# Designing an antibody Fv against an EthD domain-containing protein

The target was an EthD domain-containing protein from Pleosporineae.

Target sequence: MVLPYFTALVFGTMLPGLNLTQYADHYDNVHIPLVKSLTGPNFPAVHTRHYFGGNPAFVNASYPVDWNSMATMEFRDQAHALTFLNIIGQPAAKAKIEEDEHLFMAHAPRTVIVGTDGSVSWP

Starting Fv, numbered sequentially along each chain: VH: QVQLVQSGAEVKKPGSSVKVSCKASGYDFSKDTLHWVRQAPGQGLEWMGIISILYDVSYYNQRFKGRVTITADESTSTAYMELSSLRSEDTAVYYCARSYGRSGALLYWGQGTLVTVSS VL: DIVMTQTPLSLSVTPGQPASISCRSSQSVDVDPDNTLLHWYLQKPGQSPQLLIYKASERYSGVPDRFSGSGSGTDFTLKISRVEAEDVGVYYCMQSLKYPPTFGQGTKLEIK

Predicted complex (target, then binder):
């Protein structure tokens, strides 16, 4: 099995008042389809979303997590990732993405480019 | 072209409630998020709460401890803020406001509604 | 809550002279280096607040270029290069990173 090579992480914070189900539903069924429509074949090879229970039942209360989601984007290579980032960074696409984020996120998400510096272990 | 027009000034007695309206025009109200902010005479700005029209959910500043209720009526493109158990220190100008993009900056403000609480 | 502290609270300026207003937050208001959720407003006498600067340094459309914002993390500055009579009012900083959004106490600018 060949894994996607180039990785980016996206950390999101839920708009106050939403519950995690509403946040996840919008992200999965509205936001991601929007990003797919804007990027076409340059969408990530794998886009995974992990949702947090929003509060310490899930995380250590002494070290609270300010995010409600972490997404992973796996790209075939650096060129694929740069093409994607360039598309979503264009003024028209960026405006549409930001307008949709306003509906379910508390503020702009944080993106971290890992590239190929990650590692994986298998059983 | 975006406009937020609020209801008129009100004079209230301590212990009563007030409901301020904010009528929106010039954009799609059904997919909006509106904020409420107040300003006591000669004082600064205090954030009260937010409503997501799309999801019909609200979130409030804890300082009001359940005295604030924010609602909306999509059929009239109008949001409402109700403050109960009024006290003299609730005398203020109350604003509705709409944010700018994903920055959270408040760009469009209503004209303000003076609520005076006196015995 | 994030506490926003403005200095000075009052400022008297001769027309044509510069003015500078400081805002400090009790914790960082940066999402990342390009997204600082700190905003500046002017409230002219008898009016609603109006947005001047968003994301620390971005002038809103139609705001004169004599207004500029700078800073990151916890320390922010609004500068007016040449104060005009129409700049009279109270200036507020506001953070929108954490709920509840919070405002500084305000800085009253007057012409002397």
């Amino acid at each position: 099995m060949v894994l996607p090579y180039f990785t980016a992480l996206v950390f999101g914070t839920m708009l106050p008042g939403l519950n995690l189900t509403q946040y996840a539903d919008h992200y999965d069924n509205v936001h991601i389809p929007l990003v797919k429509s804007l990027t076409g074949p340059n969408f990530p090879a794998v886009h995974t979303r992990h949702y947090f229970g929003g509060n310490p039942a899930f995380v250590n209360a002494s070290y609270p997590v300010d995010w409600n989601s972490m997404a992973t984007m796996e790209f075939r290579d650096q060129a694929h990732a740069l093409t994607f980032l360039n598309i979503i960074g264009q003024p028209a696409a960026k405006a549409k993405i930001e307008e949709d984020e306003h509906l379910f996120m508390a503020h702009a998400p944080r993106t971290v480019i890992v590239g190929t510096d990650g590692s994986v272990s298998w059983p | 072209q975006v406009q937020l027009v609020q209801s008129g000034a009100e004079v209230k007695k301590p212990g009563s409630s007030v409901k301020v309206s904010c009528k929106a025009s010039g954009y799609d109200f059904s997919k909006d998020t509106l904020h409420w902010v107040r300003q006591a005479p000669g004082q600064g700005l205090e954030w009260m709460g937010i409503i997501s029209i799309l999801y019909d959910v609200s979130y409030y500043n804890q300082r009001f401890k359940g005295r604030v209720t924010i609602t909306a009526d999509e059929s009239t493109s109008t949001a409402y803020m109700e403050l109960s158990s009024l006290r003299s220190e609730d005398t203020a100008v109350y604003y509705c406001a709409r944010s700018y993009g994903r920055s959270g900056a408040l760009l469009y403000w209503g004209q303000g509604t003076l609520v005076t609480v006196s015995s | 809550d994030i506490v926003m502290t403005q200095t000075p609270l009052s400022l008297s300026v001769t027309p044509g002279q510069p003015a500078s207003i400081s805002c400090r937050s009790s914790q960082s208001v940066d999402v990342d280096p390009d997204n600082t959720l700190l905003h500046w407003y002017l409230q002219k006498p008898g009016q609603s607040p109006q947005l001047l600067i968003y994301k620390a340094s971005e002038r809103y459309s139609g705001v004169p270029d004599r207004f500029s914002g700078s800073g990151s993390g916890t320390d922010f500055t609004l500068k007016i290069s040449r104060v005009e009579a129409e700049d009279v009012g109270v200036y507020y900083c506001m953070q929108s990173l954490k709920y509840p959004p919070t405002f500084g106490q305000g800085t009253k600018l007057e012409i002397k």

However plausible, the structures and binding effects described here were predicted, not measured.

## Step 1: Heavy-chain positions 57 and 100

Consider heavy-chain V57->T/Y100->K, which improved predicted binding over the starting design. In CDR-H2, V57 had rested against target G17. Threonine, similar in shape but carrying a hydroxyl, hydrogen-bonded to that glycine's backbone and also touched target L18. Position 100 in CDR-H3 made no lasting contact before or after. The new bond offered a likely explanation, although neither replacement was tested alone. Both were kept, and this variant became the current lead.

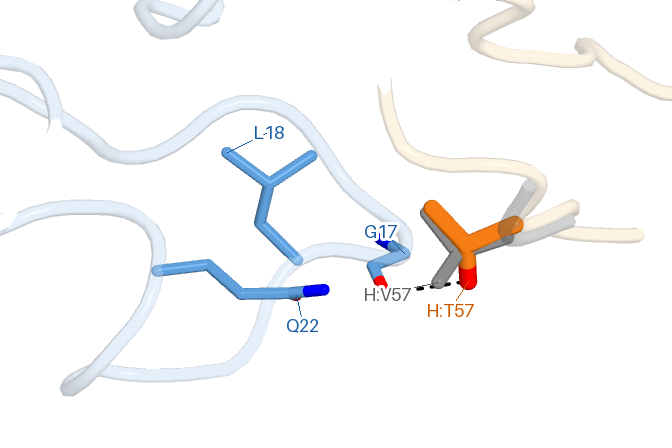
Heavy-chain V57->T beside target G17, L18 and Q22, with the old side chain gray, the new one orange and target residues blue. Throughout, dashed lines are the polar contacts of just the one model drawn; the text follows the consensus of the predictions, so the two can differ.

## Step 2: Heavy-chain position 102 and light-chain position 99

Heavy-chain R102->Q/light-chain Y99->R was worth a look because it severely impaired predicted binding. R102 in CDR-H3 had formed salt bridges with target E98 and E101, while Y99 in CDR-L3 had lain against target P16. The variant could not be placed reliably, so its contacts were unknown. Losing the salt bridges, putting a charge beside the proline, or both might have been responsible. The current lead stood.

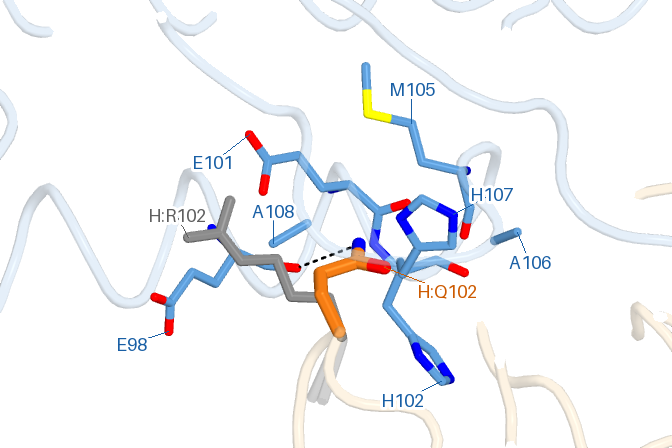
Heavy-chain R102->Q near target E98, E101, H102 and A108.

## Step 3: Heavy-chain positions 57 and 99

The modelled affinity conferred by heavy-chain T57->N/S99->H trailed that of the current lead. N57 kept the bond to the target G17 backbone and added one to target Q22, but lost touch with target L18. In CDR-H3, H99 preserved serine's hydrogen bond to target H102 and pressed against it. Meanwhile, heavy-chain R102 gained a backbone bond to target A108 but lost its target E98 salt bridge and H102 contact. The bulkier histidine may have displaced the arginine. Neither replacement was kept.

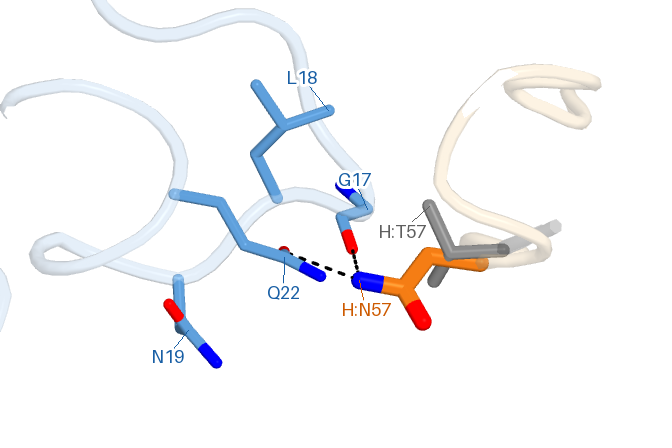
Heavy-chain T57->N beside target G17, L18, N19 and Q22.

## Step 4: Heavy-chain positions 55 and 99

A quick pass on heavy-chain Y55->Q/S99->Y: the pair hurt computed binding. Y55 in CDR-H2 had covered target L18 and Q22 and hydrogen-bonded to target H26. Glutamine retained only L18 from that set and bonded to the target L103 backbone instead. Tyrosine at position 99 touched target H102 without serine's hydrogen bond, and heavy-chain R102 again lost contact with that histidine. Either replacement could have been costly, and both were dropped.

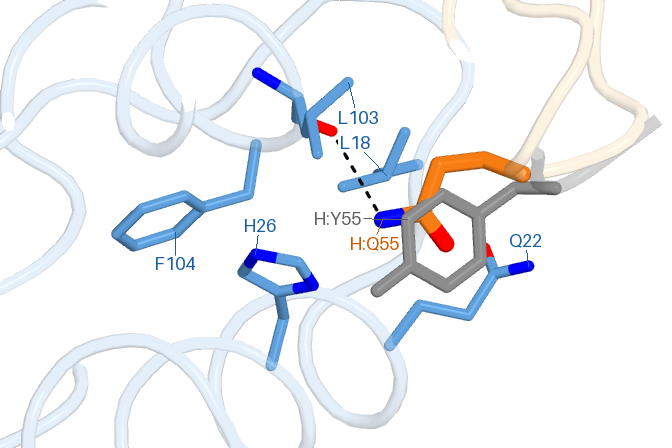
Heavy-chain Y55->Q among target L18, Q22, H26 and L103.

## Step 5: Light-chain position 31

Benchmarked against the current lead, the light-chain V31->Q variant ranked far lower for predicted binding. V31 in CDR-L1 had nestled against target H107 and R110, and no dependable arrangement emerged with glutamine. This lone replacement suggested that the site suited a compact, nonpolar side chain better than a longer, polar one. Valine stayed.

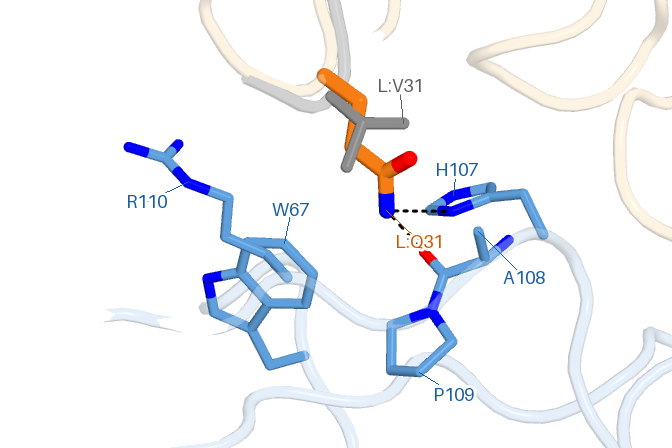
Light-chain V31->Q near target W67, H107, P109 and R110.

## Step 6: Heavy-chain positions 55 and 59

Consider heavy-chain Y55->W/Y59->W, which left expected binding about the same. W55 lay against target L18, Q22 and H26, exchanging the hydrogen bond to H26 for one to the target L103 backbone. W59, also in CDR-H2, extended its contact from target P16 to G17. Elsewhere, heavy-chain T33 lost its bond to target H102. Gains and losses may have cancelled, and the current lead was retained.

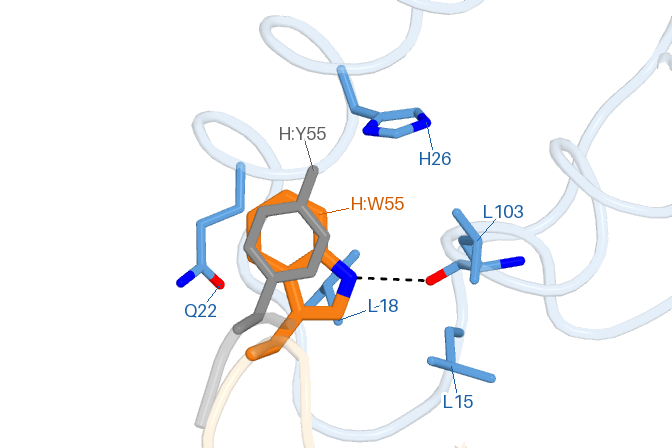
Heavy-chain Y55->W among target L18, Q22, H26 and L103.

## Step 7: Heavy-chain positions 33 and 102

Heavy-chain T33->I/R102->N merited a look because it improved predicted binding. In CDR-H1, isoleucine traded threonine's hydrogen bond to target H102 for packing against it. N102 gave up both salt bridges but stayed against target E98, H102 and A108, hydrogen-bonded to target E101, and paired its backbone with that of A108. A positive charge here was therefore dispensable, at least alongside I33; a shorter side chain with well-placed bonds may have compensated. Both replacements entered the current lead, their separate contributions unknown.

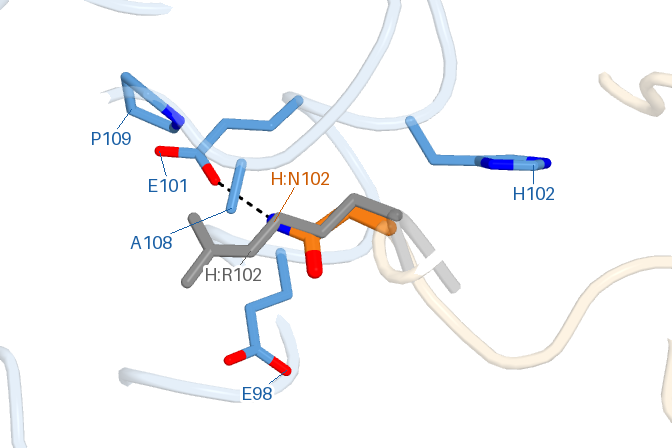
Heavy-chain R102->N near target E98, E101, H102 and A108.

## Step 8: Light-chain position 99

The computed affinity conferred by light-chain Y99->A fell short of the current lead's. Tyrosine had spanned target P16 and A106, whereas alanine reached only P16. A methyl group was probably too small to cover this nonpolar patch, and tyrosine was retained.

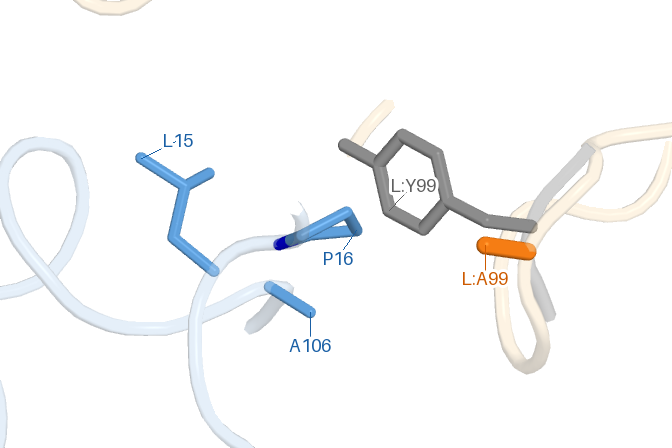
Light-chain Y99->A beside target L15, P16 and A106.

## Step 9: Heavy-chain position 55 and light-chain position 99

A quick pass on heavy-chain Y55->I/light-chain Y99->N: predicted binding suffered badly. The pair removed two aromatic rings, one from target L18, Q22 and H26 and the other from target P16 and A106. Isoleucine also lacked a hydroxyl to bond with H26. The modelled complex was too uncertain to reveal new contacts or divide the blame, and neither replacement was kept.

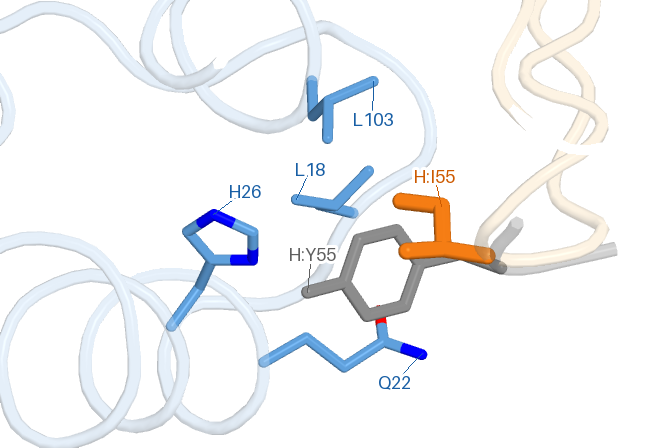
Heavy-chain Y55->I, laid onto the earlier design's pose, near target L18, Q22, H26 and L103.

## Step 10: Heavy-chain position 59 and light-chain position 36

Benchmarked against the current lead, the heavy-chain Y59->W/light-chain T36->I variant ranked higher for modelled binding. The broader ring of W59 again reached target G17 as well as P16. Position 36 in CDR-L1 had no persistent contact in either form, but light-chain N35 gained contact with target A108 while light-chain D32 lost contact with target R110, suggesting a loop adjustment. Since W59 had also appeared in the neutral pair of step 6, it could not simply be credited with the gain. Both replacements were carried forward.

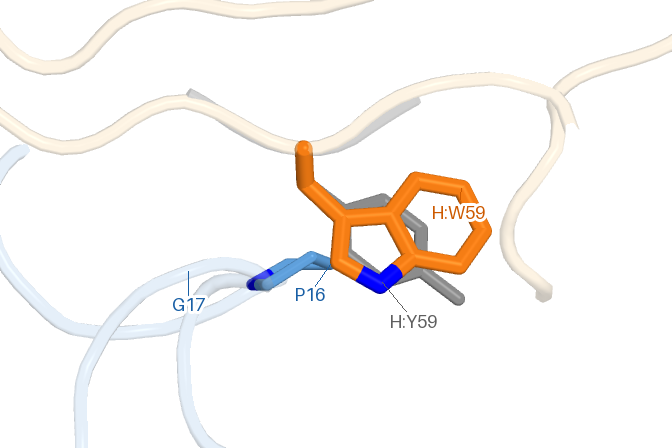
Heavy-chain Y59->W beside target P16 and G17.

## Step 11: Light-chain positions 30 and 99

Consider light-chain D30->V/Y99->F, which worsened predicted binding. Neither residue at position 30 in CDR-L1 consistently met the target, and phenylalanine touched target P16 and A106 just as tyrosine had. The contacts did not explain the decline. The current lead was unchanged.

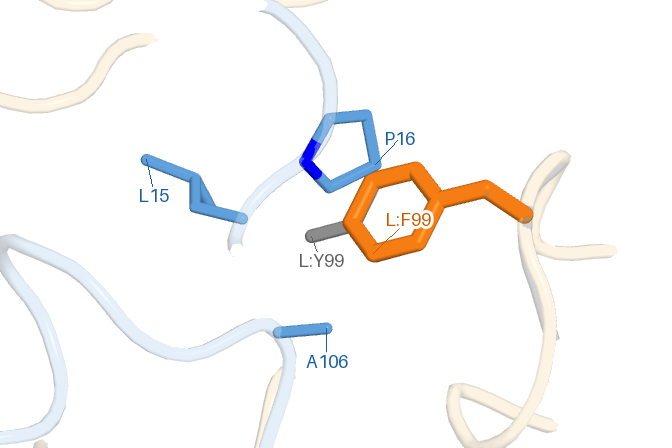
Light-chain Y99->F beside target L15, P16 and A106.

## Step 12: Light-chain position 96

Light-chain S96->T deserved a look because it strengthened computed binding. Both serine and threonine at this CDR-L3 position only grazed target H107, but heavy-chain S99 gained packing against target H102. The added methyl group may have acted indirectly by settling neighbouring loops. T96 joined the current lead.

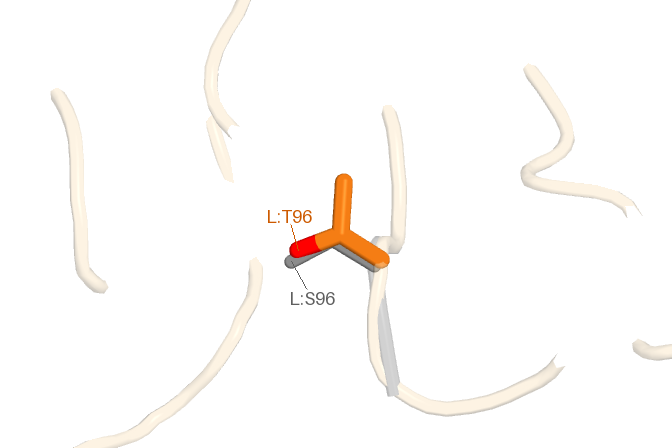
Light-chain S96->T, with no target residue near enough to be drawn.

## Step 13: Light-chain position 99

The expected affinity conferred by light-chain Y99->W roughly equalled that of the current lead. Tryptophan preserved the contacts with target P16 and A106. Elsewhere, heavy-chain K100 touched target E99, and the heavy-chain G101 backbone hydrogen-bonded to it. These additions brought no clear advantage, so tyrosine stayed.

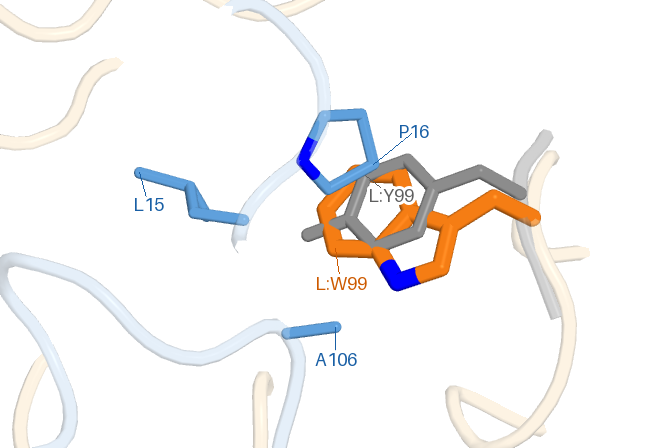
Light-chain Y99->W beside target L15, P16 and A106.

## Step 14: Light-chain position 99

A quick pass on light-chain Y99->F alone: it weakened predicted binding and was not kept. The ring still met target P16 and A106, but heavy-chain S99 lost its packing against target H102. Because tryptophan had been tolerated, a polar group on the ring, or simply greater reach, may have mattered, although no hydrogen bond from tyrosine to the target was seen.

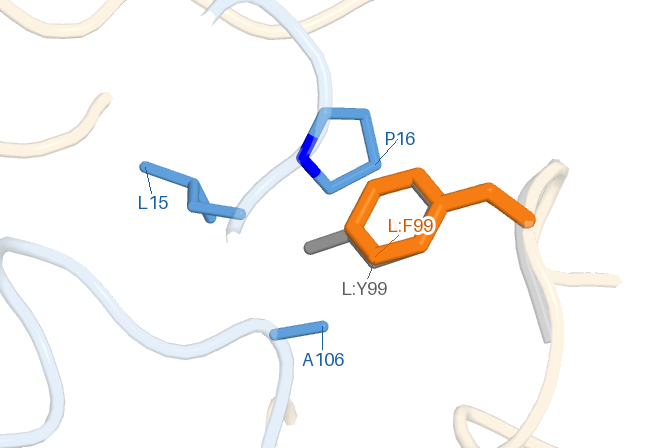
Light-chain Y99->F near target L15, P16 and A106.

## What this target wants from a binder

The best design emerged from step 12 and far surpassed the start in predicted binding, with moderate confidence in its modelled interface. It carried heavy-chain T33->I/V57->T/Y59->W/Y100->K/R102->N and light-chain T36->I/S96->T.

Final sequence: VH: QVQLVQSGAEVKKPGSSVKVSCKASGYDFSKDILHWVRQAPGQGLEWMGIISILYDTSWYNQRFKGRVTITADESTSTAYMELSSLRSEDTAVYYCARSKGNSGALLYWGQGTLVTVSS VL: DIVMTQTPLSLSVTPGQPASISCRSSQSVDVDPDNILLHWYLQKPGQSPQLLIYKASERYSGVPDRFSGSGSGTDFTLKISRVEAEDVGVYYCMQTLKYPPTFGQGTKLEIK

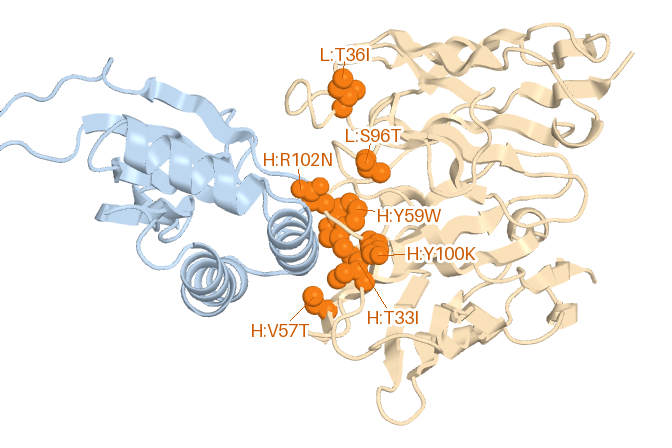
The whole final complex, with the target pale blue, the binder pale orange and side chains that differ from the start as orange spheres.

The predictions favored large aromatics with a polar group at heavy-chain 55, against target L18, Q22 and H26, and at light-chain 99, across target P16 and A106. Nearby, heavy-chain W59 covered target P16 and heavy-chain T57 bonded to the target G17 backbone. Along the target helix bearing E98 to L103, they favored nonpolar I33, small polar S99 and hydrogen-bonding N102 on the heavy chain, though these preferences came from paired replacements. Compact light-chain V31 suited target H107 and R110, and threonine was preferred to serine at light-chain 96.

Other contacts went untested: heavy-chain K31 and L54 on target L103, light-chain L37 and L97 on target H107, and the salt bridge from light-chain K98 to target D66.

The predictions argued most directly against glutamine at light-chain 31 and alanine or phenylalanine at light-chain 99. Less directly, through pairs, they discouraged arginine or asparagine at light-chain 99, removing the ring at heavy-chain 55, and adding bulk at heavy-chain 99.